# Reading a nanobody interface with an XRE-family regulator

The starting design is a nanobody (VHH) that sits against helices and adjoining loops of an XRE-family transcriptional regulator from Actinomycetota, using its three CDR loops and part of its framework.

Target, possibly one domain of the full protein: MPTRPSQNDPERVSAWAAHRRTVGDNIRRLRISCGLTQEALALQSGVTRNVLLAVEHGRRGLLYERLFDIADALGVPASRLLDSHNESGEGLRTADSGDSAQPL

Starting design: QWQLVESGGGLVQAGGSLRLSCTASGFTERFLSEGWYRQTAGNEREWVAFIASDGRTLYADSVKGRFTISRDNAKNTVYLQMNSLKPEDTAVYYCATNTLGGGRLRRYWGQGTPVTVSS

All structures and binding outcomes here are computed predictions, not measurements. Residues are numbered sequentially along each chain, not by an antibody scheme.

In the binder's CDR1, R30 hydrogen-bonds to the backbone of target G35, and L32 rests on target C34 and L36. In CDR2, A52, S53, D54 and R56 gather around target S33, while F50 covers target L30, G75 and V76. Binder W47, L58, Y59 and D61 all meet target R80. In CDR3, L105 lies against target L36, Q44 and A73, and R107 forms a salt bridge with target D72.

Each mutant is made from the running best and compared with it, beginning with the starting design. All mutations are in the binder.

## 1. L105→Y

If the starting design acquires L105→Y, which way is binding predicted to move?

Result: Sharply downward, most likely. The CDR3 leucine fits against target L36, Q44 and A73, whereas the tyrosine mutant cannot be placed reliably on the target. A larger ring with a polar tip may be too much for this patch. Leucine stays.

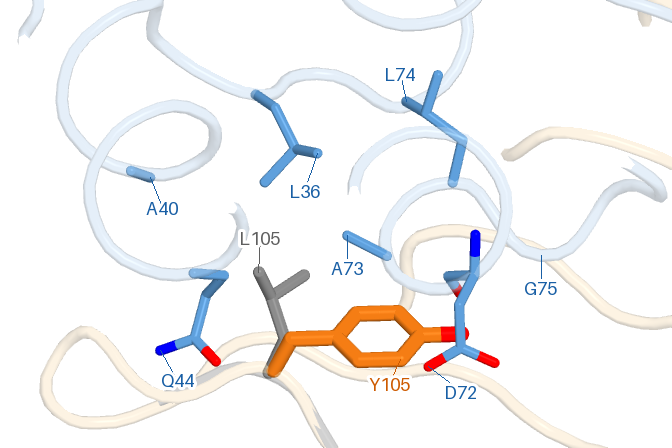
L105→Y laid onto the earlier pose near target L36, Q44 and A73, with the old side chain gray, the new one orange and target residues blue. In every panel, a dashed line is a polar contact in that particular model; a bond that most other predictions lack is treated as absent in the text.

## 2. S53→R

Does S53→R bring about stronger predicted binding than that of the running best?

Result: Yes, stronger binding is predicted. Both residues pair their backbone with that of target S33. Arginine gives up the CDR2 serine's side-chain hydrogen bond to that backbone but packs against target C34, so its long hydrocarbon stem may be worth more here than a hydroxyl. This mutant becomes the running best, and R53 is carried forward.

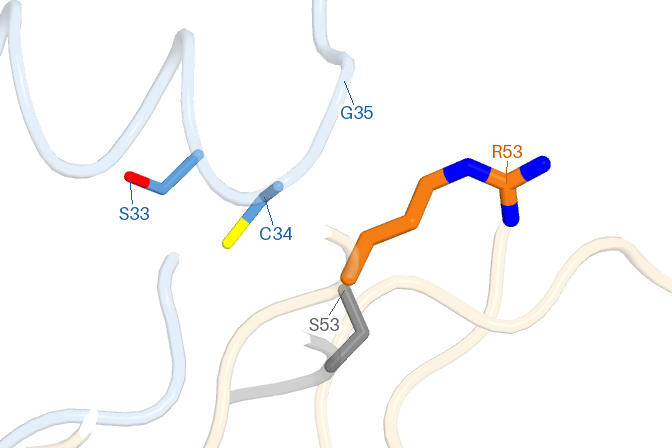
S53→R beside target S33, C34 and G35.

## 3. D54→N and R107→L

Do D54→N and R107→L reduce predicted binding to the target?

Result: Yes, they are predicted to reduce it greatly. In the running best, CDR2's D54 hydrogen-bonds to target S33, and CDR3's R107 engages both the charge and the backbone of target D72. The mutant has no dependable bound structure. Leucine's side chain can make neither interaction with that aspartate, a plausible cost, though the asparagine may contribute. Neither mutation is kept.

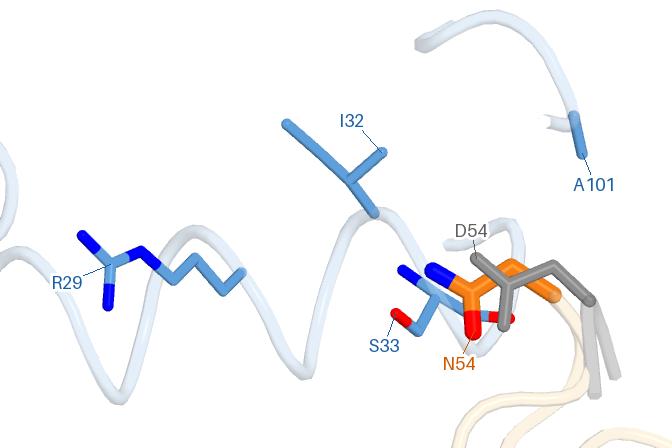
D54→N laid onto the earlier pose, near target R29, I32 and S33.

## 4. R53→Y and R104→S

Is the mutant with R53→Y and R104→S expected to bind the target worse?

Result: Yes, far worse in the prediction. Binder R53 lies against target C34, while R104 in CDR3 has no consistent target contact. No convincing complex emerges after the change. A rigid ring may fit poorly at position 53, or serine may alter CDR3's shape, but the two effects cannot be separated. Both mutations are dropped.

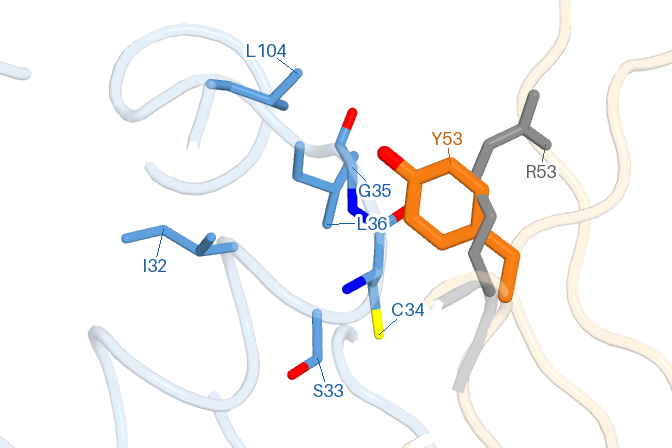
R53→Y overlaid on the earlier pose, with target S33, C34, G35 and L36.

## 5. L105→Y and R107→K

Suppose the running best takes on L105→Y and R107→K: where does modelled binding go?

Result: Steeply downward, most likely. These CDR3 positions normally cover the patch around target L36 and pair with target D72, and the mutant's placement is uncertain. Since L105→Y alone is damaging in mutant 1, it could explain the whole loss. This says little about lysine, which keeps the positive charge with a shorter reach. The running best stands.

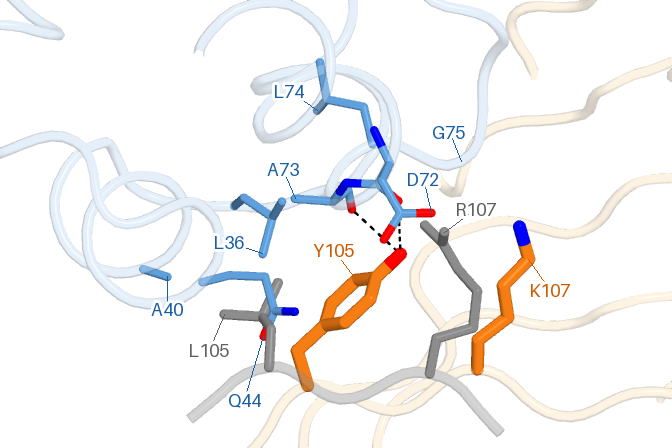
L105→Y and R107→K with target L36, Q44, D72 and A73.

## 6. R53→K and R107→Q

Do R53→K and R107→Q yield stronger computed binding than the running best?

Result: No, computed binding weakens greatly. Binder R53 contacts target S33 and C34, and R107 pairs with target D72, but the mutant gives no trustworthy arrangement to compare. Lysine keeps a long, positive side chain, whereas glutamine cannot form a salt bridge. That makes position 107 the likelier cause, without proving it. Both arginines stay.

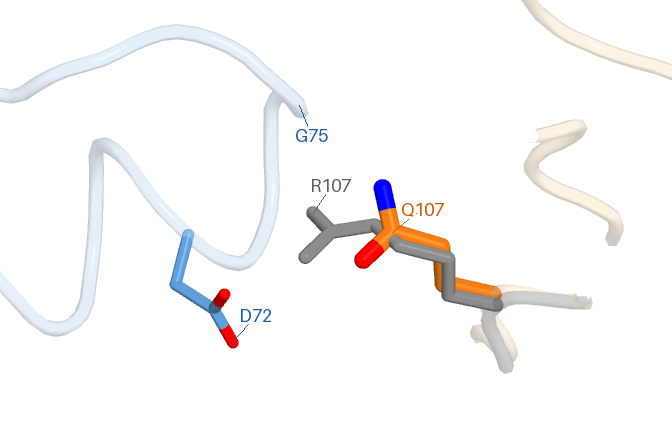
R107→Q laid onto the earlier pose beside target D72 and G75.

## 7. S33→T and R104→S

Do S33→T and R104→S lower modelled binding?

Result: Yes, modelled binding falls a long way. The binder's own S33, in CDR1, only grazes target C34 and L74, and binder R104 makes no lasting contact, yet the mutant finds no clear seat. The contacts do not explain this. R104→S also appears in mutant 4, hinting at an indirect role, but it is never tested alone. Neither mutation is retained.

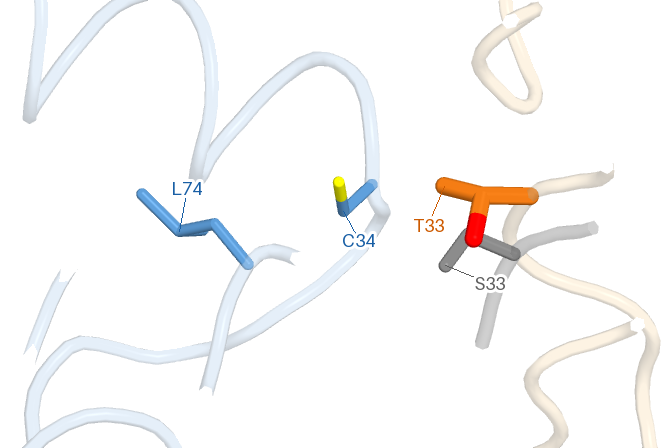
Binder S33→T near target C34 and L74.

## 8. A52→L

Is the A52→L mutant predicted to bind worse?

Result: Yes, much worse binding is expected. This CDR2 alanine puts its methyl group against target S33, next to the backbone hydrogen bonds made by binder R53 and D54. With leucine, no reliable complex is predicted. The added bulk probably holds the loop too far from the target for that close pairing. Alanine stays.

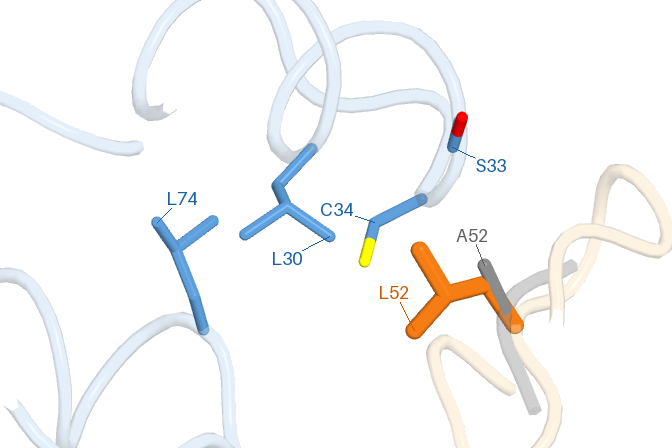
A52→L overlaid on the earlier pose, among target L30, S33, C34 and L74.

## 9. L32→H and R53→S

If the running best acquires L32→H and R53→S, which way does predicted binding move?

Result: Far downward, most likely. Binder L32 and R53 both rest on target C34, with L32 also reaching target L36, and the mutant has no well-defined position. Serine at 53 merely restores the starting residue, which supports a bound structure. Suspicion therefore falls on histidine, probably too polar for this surface. The running best is unchanged.

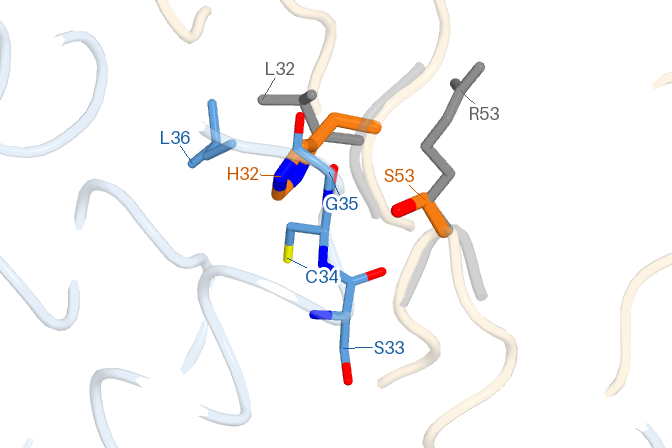
L32→H and R53→S laid onto the earlier pose, by target S33, C34, G35 and L36.

## 10. R56→D and Y59→T

Do R56→D and Y59→T strengthen predicted binding over the running best?

Result: No, predicted binding weakens severely. In the running best, CDR2's R56 touches target S33 and forms a salt bridge with target E87, while the backbone of Y59 hydrogen-bonds to target R80. The mutant's contacts cannot be read with confidence. Aspartate could repel target E87, while threonine could in principle keep a backbone bond, so charge reversal is the readier explanation, though unproven. Neither is kept.

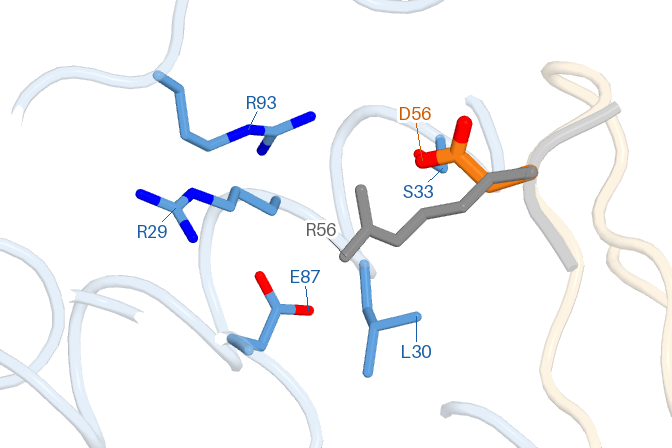
R56→D superimposed on the earlier pose, near target R29, S33 and E87.

## 11. S33→F and A52→Y

Are S33→F and A52→Y expected to reduce binding?

Result: Yes, a large reduction is expected. Binder S33 brushes target C34 and L74, and binder A52 sits against target S33. Replacing both small residues with aromatic rings leaves no credible docked arrangement. Crowding would agree with mutant 8, although either ring could be responsible. The small residues remain.

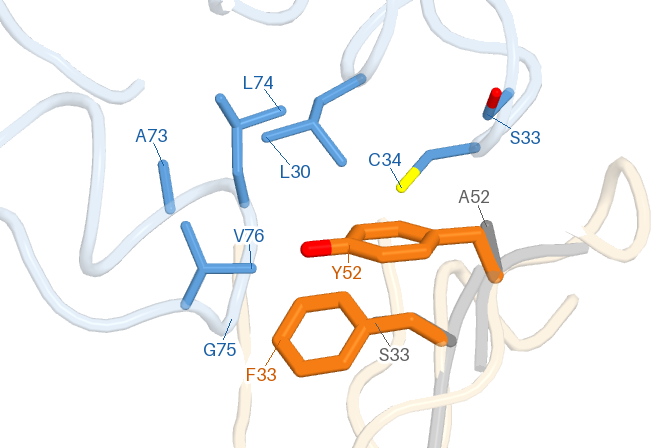
Binder S33→F and A52→Y laid onto the earlier pose, with target L30, S33, C34 and L74.

## 12. F50→V

Is the F50→V mutant going to bind worse in the prediction?

Result: Yes, it is predicted to be far worse. The CDR2 phenylalanine spans target L30, G75 and V76, and the valine mutant does not settle convincingly on the target. Valine is also hydrophobic, so the position seems to need the reach and broad face of the ring. Phenylalanine stays.

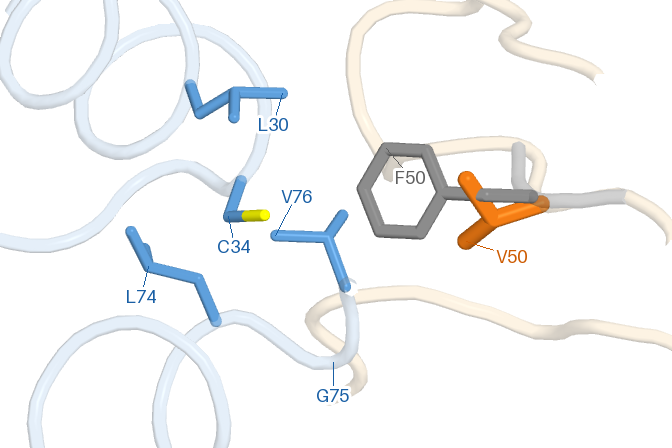
F50→V overlaid on the earlier pose, facing target L30, G75 and V76.

## 13. L58→S

With L58→S in the running best, which direction would computed binding take?

Result: Downward by a wide margin, most likely. In the running best, this CDR2 leucine leans on target L30, as binder F50 does. With serine, the binding geometry is unresolved. A short polar side chain presumably leaves part of that hydrophobic surface uncovered. Leucine is retained.

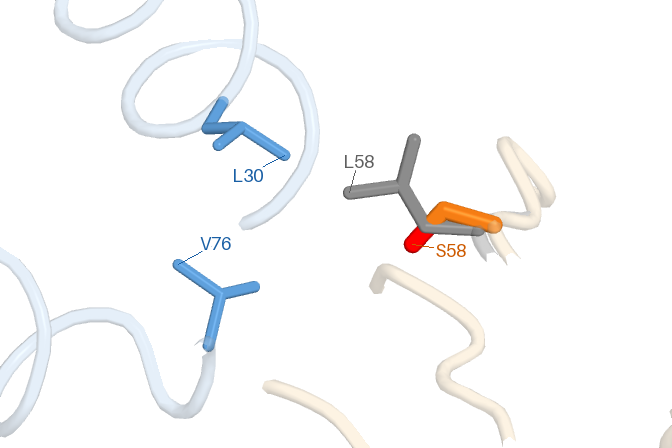
L58→S laid onto the earlier pose near target L30 and V76.

## 14. R30→Y

Does R30→Y bring about stronger predicted binding than that of the running best?

Result: No; predicted binding is about the same. The CDR1 arginine's hydrogen bond to the backbone of target G35 gives way to glancing contact with target C34 and G35. Elsewhere, the backbone of binder G103 gains a hydrogen bond to target Q44, and binder R56 comes near the like-charged target R29. Either these changes offset one another or the original bond matters little. The mutation is not carried forward.

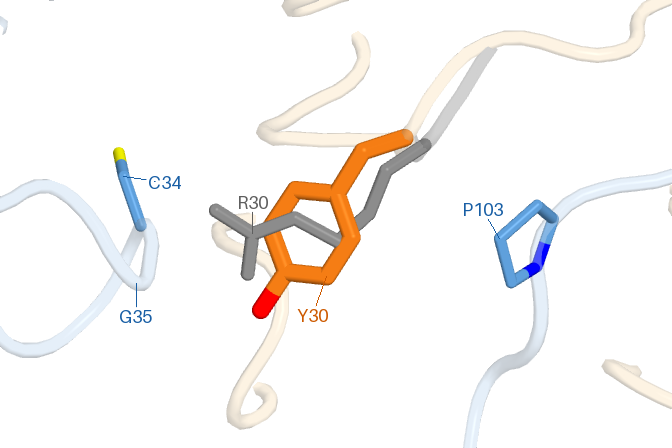
R30→Y near target C34 and G35, with the old binder laid onto the new pose.

## 15. R53→A and N98→R

Do R53→A and N98→R reduce computed binding?

Result: Yes, computed binding decreases. In CDR3, N98 only skims target G75, whereas R98 packs against it and makes a salt bridge and a hydrogen bond with target D72, the latter to its backbone. Binder A53 keeps the contacts with target S33 and C34. The binder also shifts, its G103 gaining a backbone hydrogen bond to target Q44 and its R107 losing the bond to the backbone of target D72. These contacts do not clearly explain the decline, though alanine offers less packing surface than arginine. The pair is not kept.

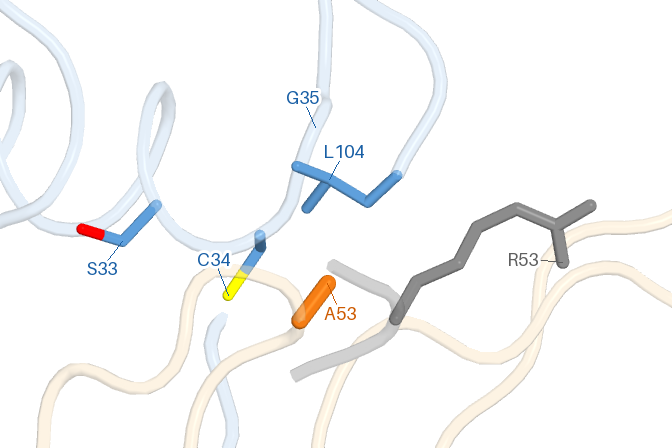
R53→A beside target S33, C34 and G35.

## 16. N98→R and L105→I

Is the mutant with N98→R and L105→I expected to bind worse?

Result: No, it is expected to bind better. Binder R98 again turns a faint touch on target G75 into packing and engages the charge and backbone of target D72, while binder R107 loses its hydrogen bond to that backbone. Binder I105 keeps leucine's packing on target L36 and Q44, gives up target A73, and adds a hydrogen bond from its backbone to Q44. Binder S33 also gains a bond to the backbone of target L74.

A second positive charge by the aspartate and a similarly sized hydrophobic residue at 105 plausibly suit this surface, but neither mutation is tested alone. This mutant becomes the running best, and both are carried forward.

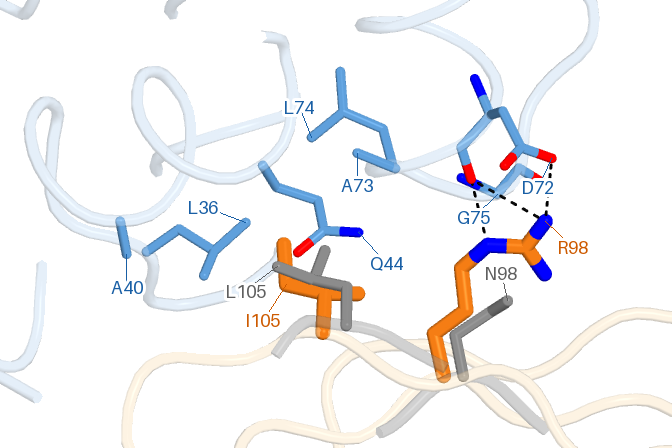
N98→R and L105→I with target L36, Q44, D72 and G75.

## 17. L32→F and L58→F

If the running best now acquires L32→F and L58→F, where does predicted binding move?

Result: Sharply downward, most likely. Binder F32 still lies on target C34 and L36, while F58 keeps target L30 but loses leucine's contact with target R80. The binder shifts, bringing its L100 against target A40. The larger rings may force a poorer overall fit, though their separate effects are unknown. Both leucines stay.

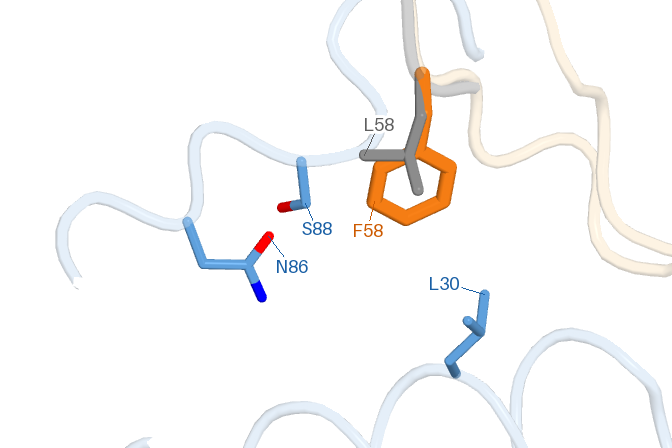
L58→F near target L30, N86 and S88, with the old binder laid onto the new pose.

## 18. F50→M and L58→K

Do F50→M and L58→K give stronger modelled binding than the running best?

Result: No, modelled binding weakens greatly. Binder F50 and L58 jointly cover target L30, and the mutant has no reliable placement. Methionine lacks the flat ring, and lysine brings a positive charge to a position touching a hydrophobic patch and target R80. Either could hurt, and neither is kept.

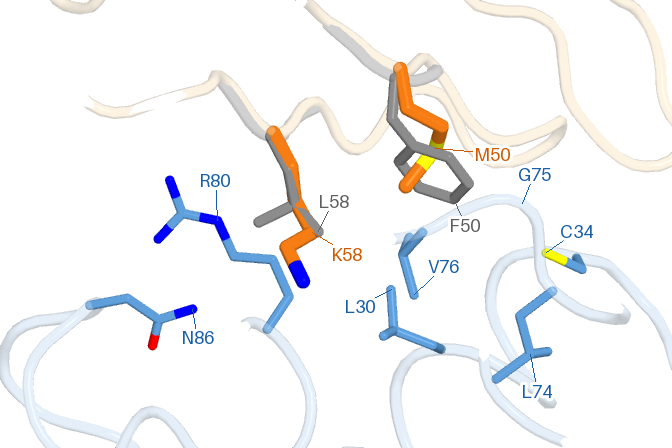
F50→M and L58→K laid onto the earlier pose, with target L30, G75, V76 and R80.

## The best design overall

Mutant 16 ranks highest, carrying S53→R, N98→R and L105→I. It is predicted to bind far better than the starting design, with moderate confidence in the modelled interface.

Final design: QWQLVESGGGLVQAGGSLRLSCTASGFTERFLSEGWYRQTAGNEREWVAFIARDGRTLYADSVKGRFTISRDNAKNTVYLQMNSLKPEDTAVYYCATRTLGGGRIRRYWGQGTPVTVSS

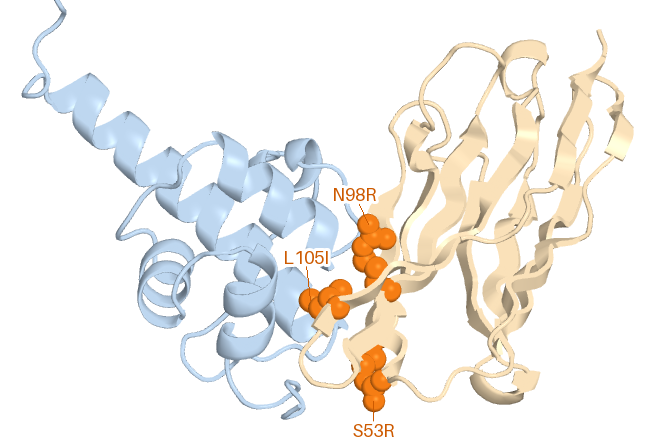
The whole final complex, with the target pale blue, the binder pale orange and the side chains from S53→R, N98→R and L105→I as orange spheres.

## What this target wants from a binder

The predictions favor hydrophobic side chains of well-matched size. Binder F50 and L58 cover the surface around target L30, while L32 and an isoleucine or leucine at 105 flank target L36.

Around target S33, they favor a close-fitting CDR2, with a small alanine at 52, a long arginine at 53 and hydrogen bonds from D54. The best design also matches charges: binder R98 and R107 meet target D72, binder R56 meets target E87, and binder D61 meets target R80. Framework residues D61 and W47 are never varied, so their importance is untested. Binder position 30 appears more forgiving, accepting arginine or tyrosine.

Single mutations argue against added bulk at binder position 52, tyrosine at 105, and smaller residues such as valine at 50 or serine at 58. Paired mutations suggest, less directly, avoiding a neutral residue at 107, an acidic one at 56, histidine at 32, and aromatic rings at 32, 33 or 58.